# Nanobody substitutions at a ferredoxin interface

The target was ferredoxin: MRLSMEEKQALYDYACPNHCNTVTRLKWVTALTVDPERKHRMLALARKIDTEEMEQCYPCFYRCLRSEMERYQQAKQYLHLVEAGTDYEEDMYDEAV

The starting nanobody, numbered sequentially along its chain, was: ELQLVESGGGLVQAGGSLTVSCAASGRSISTYFLGWSRQAPGKERELVAGIHRSGNAMYADSVKGRFTISRDNAKNTLYLQMNSLKPEDTAMYYCAAIDTSVRISDDGDLGVYWGQGTQVTVSG

This is the structural model for those sequences.
């Protein structure tokens, strides 16, 4: 399965270690999305995740996705520091489910 | 078929408290993820709080510490206790239920049930 960077970012934002809860979060976000193009893309992502194949491999998929996106975020933050010369910002997220 | 009806909305002064309820019928809520969303005038609908069938709750940052979501499976009812209310909490409040046991259908049905909403107005 191939995921765009947009899809990977959405999973980084909403996914959790539990497959069922991740699907639930994606359903919720899709239902609340107003823009038709974003809604269609979010629904397509939810359908990619909501499969038996993904459920079976989900723990591995989740770890790989988190690792990839964490490396991406660190590289992006470093580039901001280089360009700004002085500052960077870290956000701390405390989300359940 | 699961049906959801909100109640308990009304007018309250800033700093006050209010509890809104969502009564479910047709099916037990025990296996559902339940949640509250709201839509303020001129704004898009936003997530307020959610609660897993296990009882674990989550909250939007704007309400964390002030709102408490709870469920009573025996009464088939979802609650939102709102304390320290502010004028910006003024909105139509909708309950929702998400069936956690079904796949997204081929036609894109998410398995989400919505109520019709109850109005909460905070003056001051």
């Amino acid at each position: 399965m191939r995921l765009s960077m947009e899809e990977k970012q959405a999973l980084y934002d909403y996914a959790c270690p539990n497959h069922c809860n991740t699907v639930t979060r994606l359903k919720w976000v899709t239902a609340l999305t107003v823009d038709p193009e974003r809604k269609h893309r979010m629904l397509a992502l939810a359908r990619k995740i909501d499969t038996e194949e993904m459920e079976q491999c989900y723990p591995c998929f989740y770890r790989c996705l988190r690792s990839e996106m964490e490396r991406y975020q660190q590289a992006k933050q470093y580039l901001h520091l280089v360009e700004a010369g002085t500052d960077y910002e870290e956000d701390m997220y405390d989300e359940a489910v | 078929e699961l049906q959801l009806v909100e109640s308990g909305g009304g007018l309250v002064q800033a700093g006050g408290s209010l509890t809104v309820s969502c009564a479910a019928s047709g099916r037990s809520i025990s296996t559902y993820f339940l949640g509250w969303s709201r839509q303020a005038p001129g704004k898009e609908r936003e997530l307020v709080a959610g609660i897993h069938r296990s009882g674990n709750a989550m909250y939007a940052d704007s309400v964390k510490g002030r709102f408490t979501i709870s469920r009573d499976n025996a009464k088939n009812t979802l609650y939102l206790q709102m304390n320290s209310l502010k004028p910006e909490d003024t909105a139509m409040y909708y309950c929702a239920a998400i069936d956690t046991s079904v796949r997204i259908s081929d036609d894109g049905d998410l398995g989400v049930y919505w109520g019709q909403g109850t109005q909460v107005t905070v003056s001051g």

All structures and binding effects described here are computed predictions that only experiments could confirm.

## CDR3 and its charged partners

The first design, D99E in the binder's CDR3, scored far above the start and became the incumbent. Glu99 kept the backbone hydrogen bond that Asp99 had made to target Lys27, so the local contact did not explain the gain. Elsewhere, binder His52 added packing and a hydrogen bond with target Arg25, suggesting an indirect effect on how the nanobody sat.

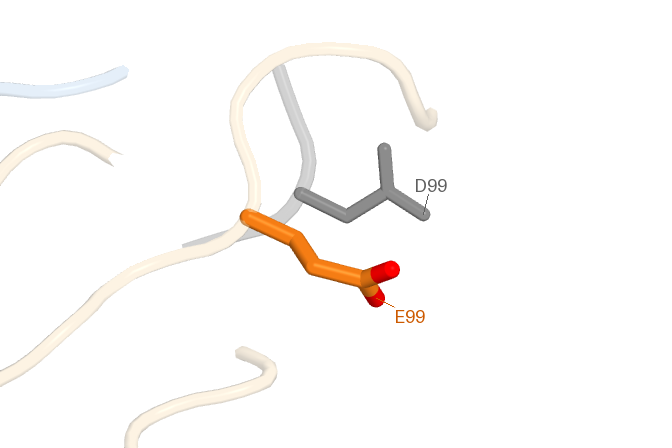
D99E, with the old side chain gray and the new one orange; target residues, blue in the close-ups, are too distant to appear here. The close-ups each come from a single predicted structure, whose polar contacts are dashed; the description keeps to bonds found in a majority of the models.

Combining F33Y, H52F, R103K and I104T was predicted to weaken binding greatly. In the incumbent, Arg103 formed salt bridges with target Asp50 and Glu55, while Ile104 lay against target Lys27, Ala46, Arg47 and Asp50. Although several of the exchanges were conservative, the variant could not be placed reliably, and no single substitution could be blamed.

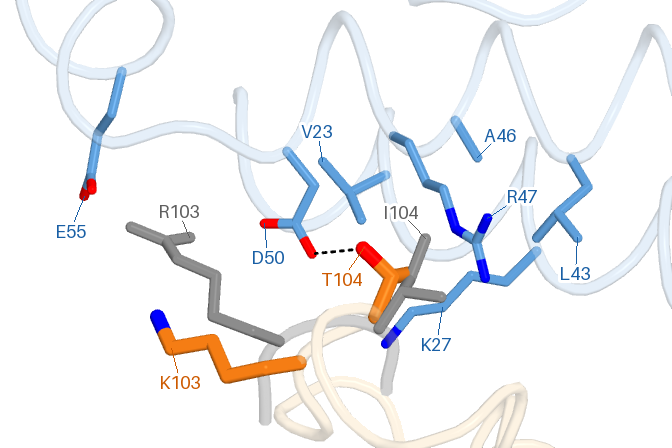
I104T and R103K among target Lys27, Ala46, Arg47, Asp50 and Glu55.

R103T alone ranked far worse than the incumbent. Threonine is short and neutral, with neither the reach nor the charge to bridge target Asp50 and Glu55. No dependable complex emerged, which suggested that binder Arg103 helped anchor CDR3 on this acidic patch.

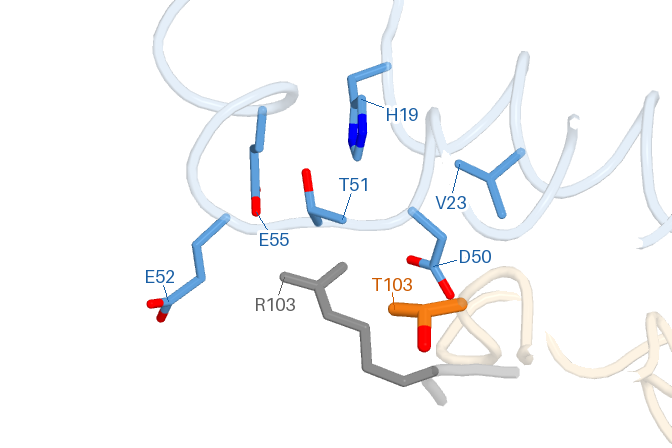
R103T overlaid on the earlier pose, near target Asp50, Thr51, Glu52 and Glu55.

With G108V, the design scored about level with the incumbent, which was retained. Binder Gly108 had only grazed target Leu43 and Arg47, and valine found no lasting contact despite its added nonpolar surface. Nearby, binder Leu110 stopped packing against target Lys27, at no evident cost.

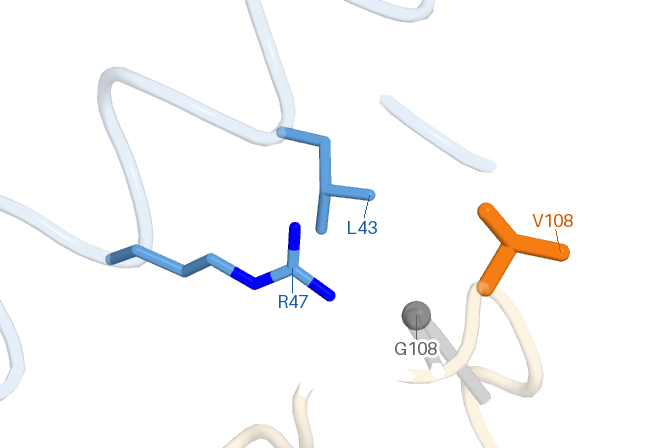
G108V beside target Leu43 and Arg47.

The T100I design was expected to be a much weaker binder. Thr100 in CDR3 had merely brushed target Cys20 and Thr24, yet the isoleucine variant had no reliable bound arrangement. Such light contacts did not explain the loss, though a larger side chain lacking the hydroxyl may have disturbed the loop.

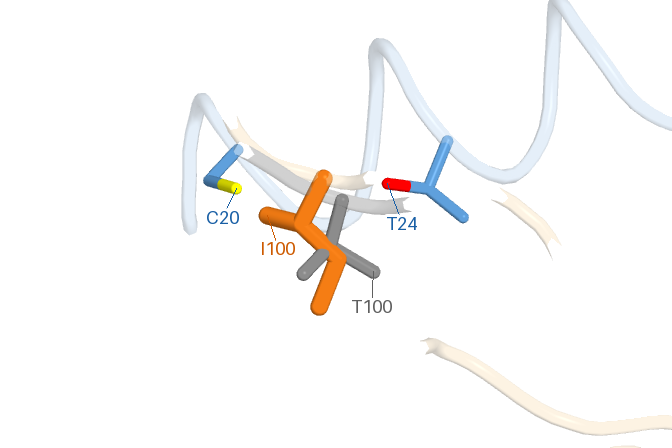
T100I beside target Cys20 and Thr24.

## The CDRs along the target helix bearing Trp28

F33N, in CDR1, was predicted to diminish binding sharply. Phe33 had rested against target Thr24 and Trp28. Asparagine still touched Thr24 and hydrogen-bonded to it, but lost Trp28, and binder His52 let go of target Arg25. In this background, a new polar bond apparently could not replace the packing of an aromatic ring.

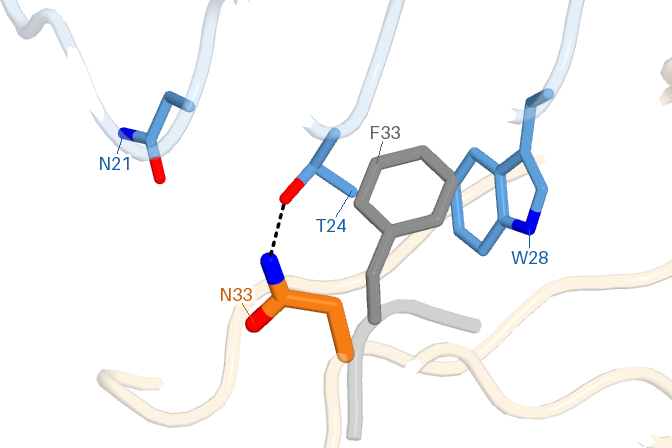
F33N with target Asn21, Thr24 and Trp28.

A design carrying F33M, R103I, I104R and L110M scored far below the incumbent. It removed the positive charge at binder position 103, put one into the packed site of Ile104, and altered Leu110, which had lain against target Lys27, Thr30 and Ala31. No trustworthy complex resulted. Losing Arg103 might have sufficed, but the effects could not be separated.

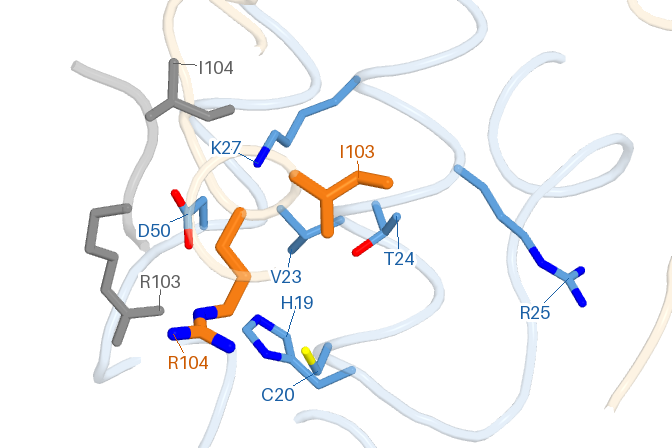
R103I and I104R overlaid on the earlier pose, near target His19, Val23, Lys27 and Asp50.

H52N, in CDR2, ranked worse. His52 had packed against and hydrogen-bonded to both Asn21 and Arg25 of the target, whereas asparagine only skimmed Asn21. Polarity alone seemed insufficient, probably because the smaller amide lacked the reach of the imidazole ring.

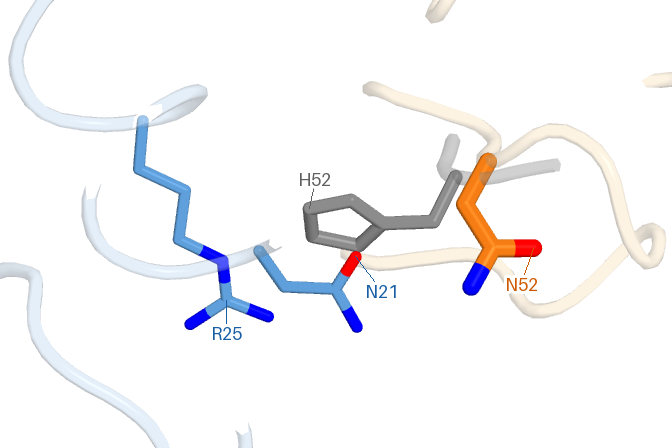
H52N facing target Asn21 and Arg25.

Predicted binding was essentially unchanged by M58L, which was not carried forward. Leucine leaned on target Arg25 as methionine had, so the two nonpolar side chains appeared interchangeable at this CDR2 position.

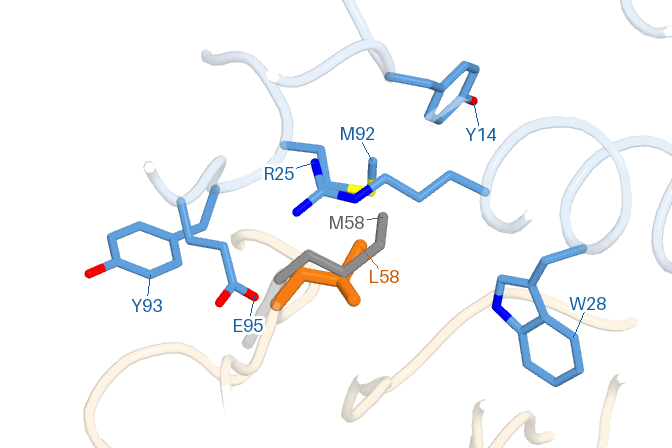
M58L with target Tyr14, Arg25, Trp28 and Tyr93.

F33A was predicted to weaken binding. Alanine kept contact with target Thr24 but could not reach Trp28. Binder His52 also lost target Arg25, and binder Ile98 lost Thr24, suggesting that the phenyl ring helped seat its neighbours in this incumbent.

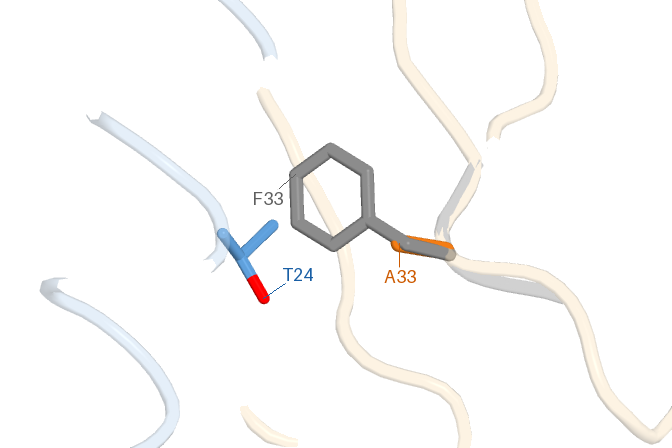
F33A beside target Thr24, with the old binder overlaid on the new pose.

Together, M58D, E99Q, I104K and V112F ranked far worse than the incumbent. The variant had no well-defined position on the target, so new contacts could not be read. A charged lysine in the snug site of binder Ile104, near target Lys27 and Arg47, was a plausible cause, but it was not tested alone.

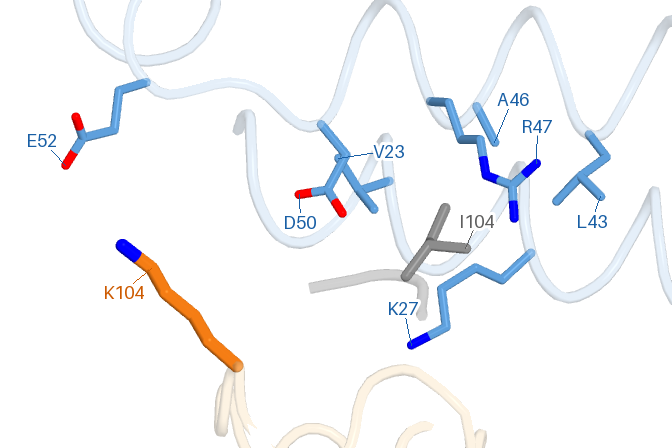
I104K overlaid on the earlier pose, among target Lys27, Leu43, Ala46, Arg47 and Asp50.

## Polar contacts and CDR3 packing

R103D was expected to give a far weaker binder. It put a negative side chain where arginine had paired with target Asp50 and Glu55, and no credible complex was found. Repulsion probably contributed, although the similar result with neutral threonine implied that losing arginine was damaging enough.

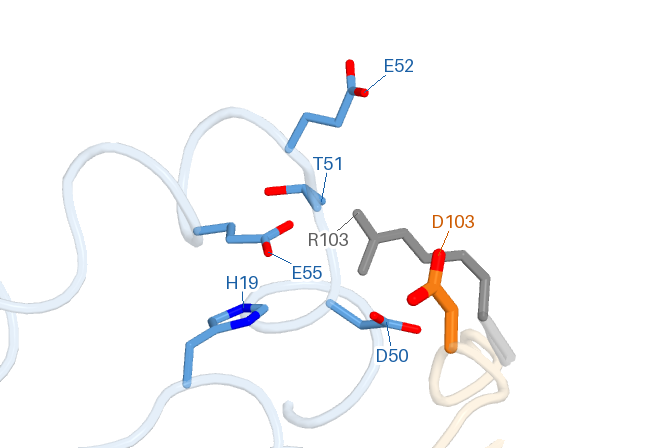
R103D overlaid on the earlier pose, near target Asp50, Glu52 and Glu55.

On its own, H52F scored below the incumbent. Phenylalanine packed against target Asn21 and Thr24 but could not reproduce histidine's hydrogen bonds to Asn21 and Arg25. Binder Met58 and Ile98 also lost their packing with target Arg25 and Thr24, respectively. Taken with H52N, this suggested that the position benefited from both a ring and hydrogen-bonding atoms.

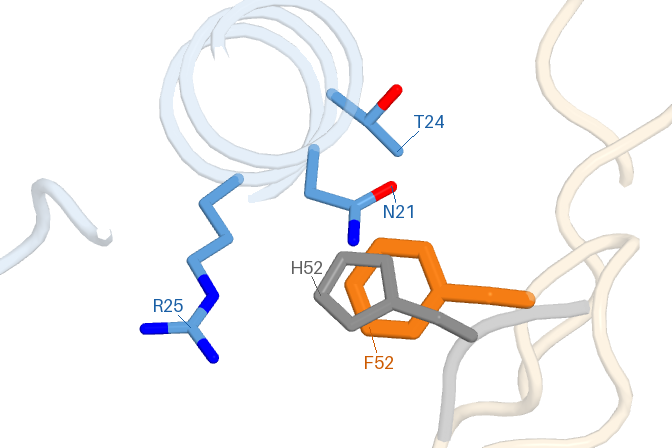
H52F with target Asn21, Thr24 and Arg25.

The set G35M, I98N, S105E and V112I was predicted to diminish binding greatly. In the incumbent, Ile98 lay against target Thr24, Lys27 and Trp28, and Gly35 lightly touched Trp28. Methionine may have crowded that tryptophan, but without a reliable model of the complex the cause remained open.

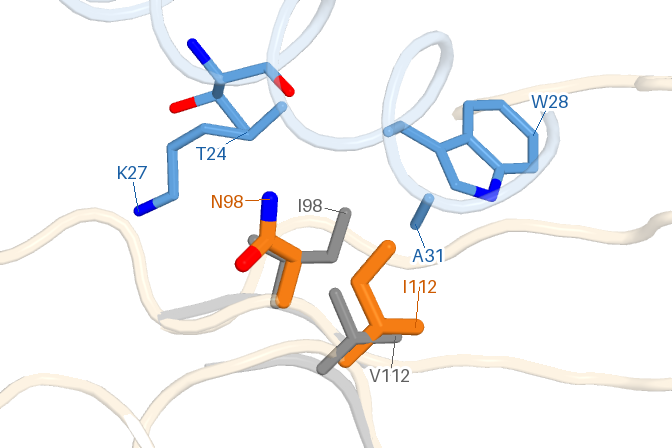
I98N and V112I overlaid on the earlier pose, with target Thr24, Lys27, Trp28 and Ala31.

R103W, I104V, S105G and L110K, all in CDR3, together scored far below the incumbent. They removed the salt-bridging arginine, shortened a packed side chain, added backbone flexibility and placed a positive charge near target Lys27. Any of these could have contributed, and the variant settled into no convincing orientation.

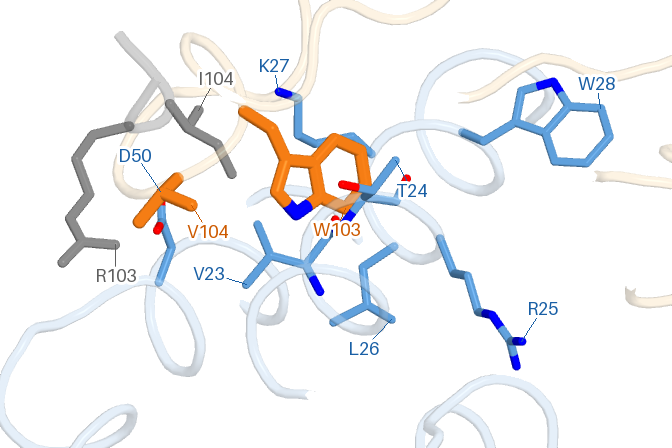
R103W and I104V overlaid on the earlier pose, near target Val23, Thr24, Lys27 and Asp50.

## The surface around target Asn21, Thr24 and Arg25

S54N, in CDR2, was predicted to strengthen binding, and it joined D99E in a new incumbent. Ser54 had made no persistent contact, while the longer asparagine just reached target Asn21. Binder Ile98 meanwhile lost its packing against target Thr24. The polar contact may have helped, though it was too light to explain the gain with certainty.

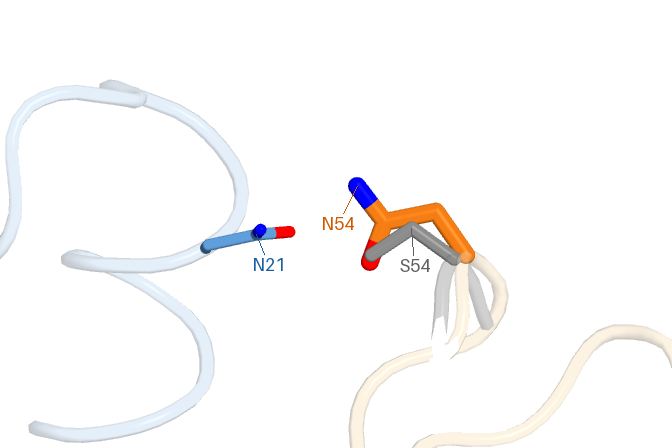
S54N beside target Asn21.

Repeated on this incumbent, F33A ranked far worse. Alanine only grazed target Thr24 and Trp28, where phenylalanine had packed. Binder His52 again lost target Arg25, and framework Trp114 lost target Ala31. A new contact between binder Leu110 and target Leu43 evidently did not compensate.

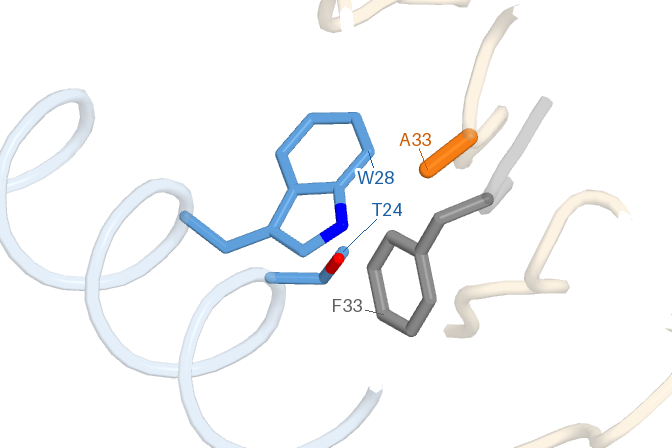
F33A with target Thr24 and Trp28.

The combination of F33A, N56D, M58D and E99D was predicted to boost binding, and this design became the incumbent. In CDR2, Asp56 hydrogen-bonded to target Asn21, where Asn56 had had no stable partner, and Asp58 traded methionine's packing against target Arg25 and Trp28 for a salt bridge with Arg25. Binder Ala33 kept only target Thr24, and the restored Asp99 retained the backbone bond to target Lys27.

Other binder residues adjusted. His52 exchanged target Arg25 for Thr24, Thr100 settled against target Cys20, and Asp106 gained a salt bridge with target Arg47 as Ser105 lost its backbone bond there. Because F33A alone had twice ranked worse, and Glu99 had earlier scored above Asp99, the CDR2 aspartates were the likeliest source of the gain, though neither was tested separately.

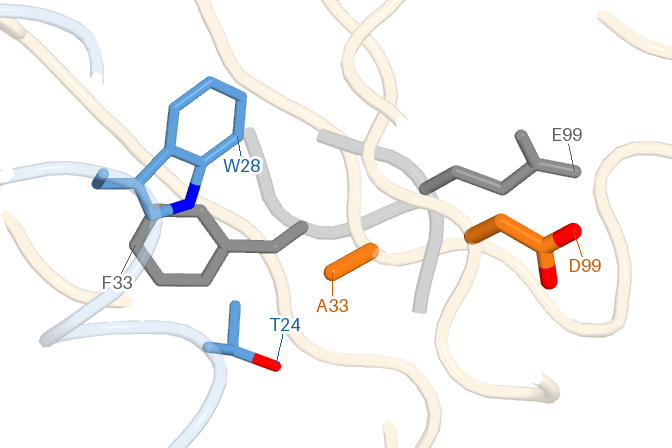
F33A and E99D with target Thr24 and Trp28.

I98N scored about the same as the incumbent and was not kept. Asparagine preserved isoleucine's packing against target Lys27 and Trp28 and added hydrogen bonds to Lys27 and the backbone of Thr24. Binder Leu110 gained a backbone bond to target Lys27, and binder Val112 packed against Lys27 and Trp28. The cost of stripping water from an amide may have offset these additions.

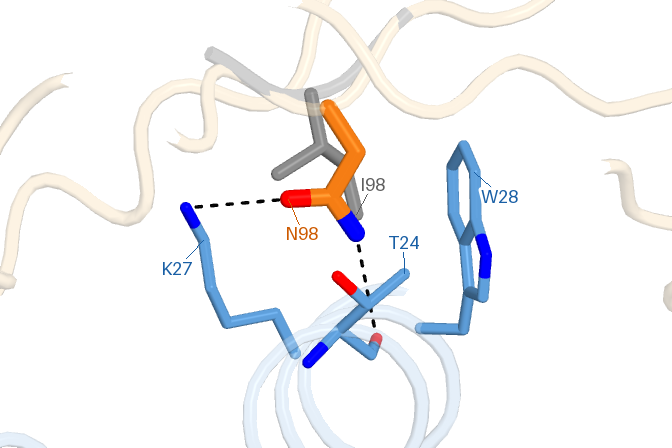
I98N with target Thr24, Lys27 and Trp28.

## The interface as a whole

The best design carried F33A, S54N, N56D and M58D, and ranked far better than the start: ELQLVESGGGLVQAGGSLTVSCAASGRSISTYALGWSRQAPGKERELVAGIHRNGDADYADSVKGRFTISRDNAKNTLYLQMNSLKPEDTAMYYCAAIDTSVRISDDGDLGVYWGQGTQVTVSG

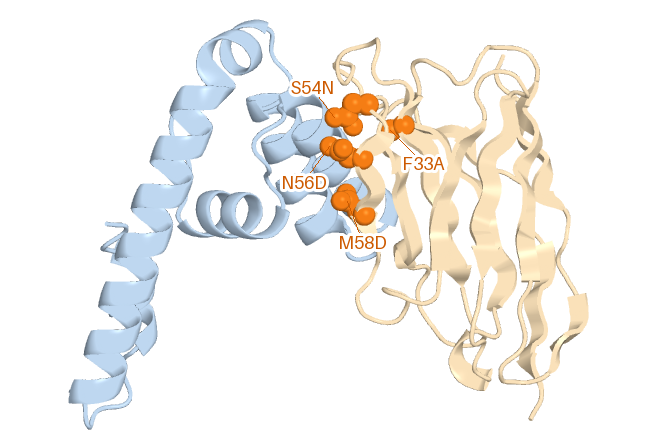
The final complex, with the target pale blue, the binder pale orange and side chains that differ from the start as orange spheres.

The predictions favored a CDR3 with Arg103 paired to target Asp50 and Glu55, and Asp106 paired to target Arg47. Nonpolar Ile104 and Leu110 packed around target Lys27, though neither was varied alone. Target Trp28 was covered by binder Leu47, Ala96 and Ile98, the last replaceable by asparagine, while framework Arg45 and Trp114 met target Leu32.

In CDR2, the predictions favored His52, Asn54 and Asp56 hydrogen-bonding to target Asn21, with an acidic residue at position 58 facing target Arg25. Binder positions 33 and 99 depended on context: phenylalanine and glutamate were preferred in single substitutions, while alanine and aspartate served alongside the acidic CDR2. The changes to avoid were replacing Arg103, putting isoleucine at position 100, exchanging His52 for asparagine or phenylalanine, and removing the Phe33 ring without compensating contacts.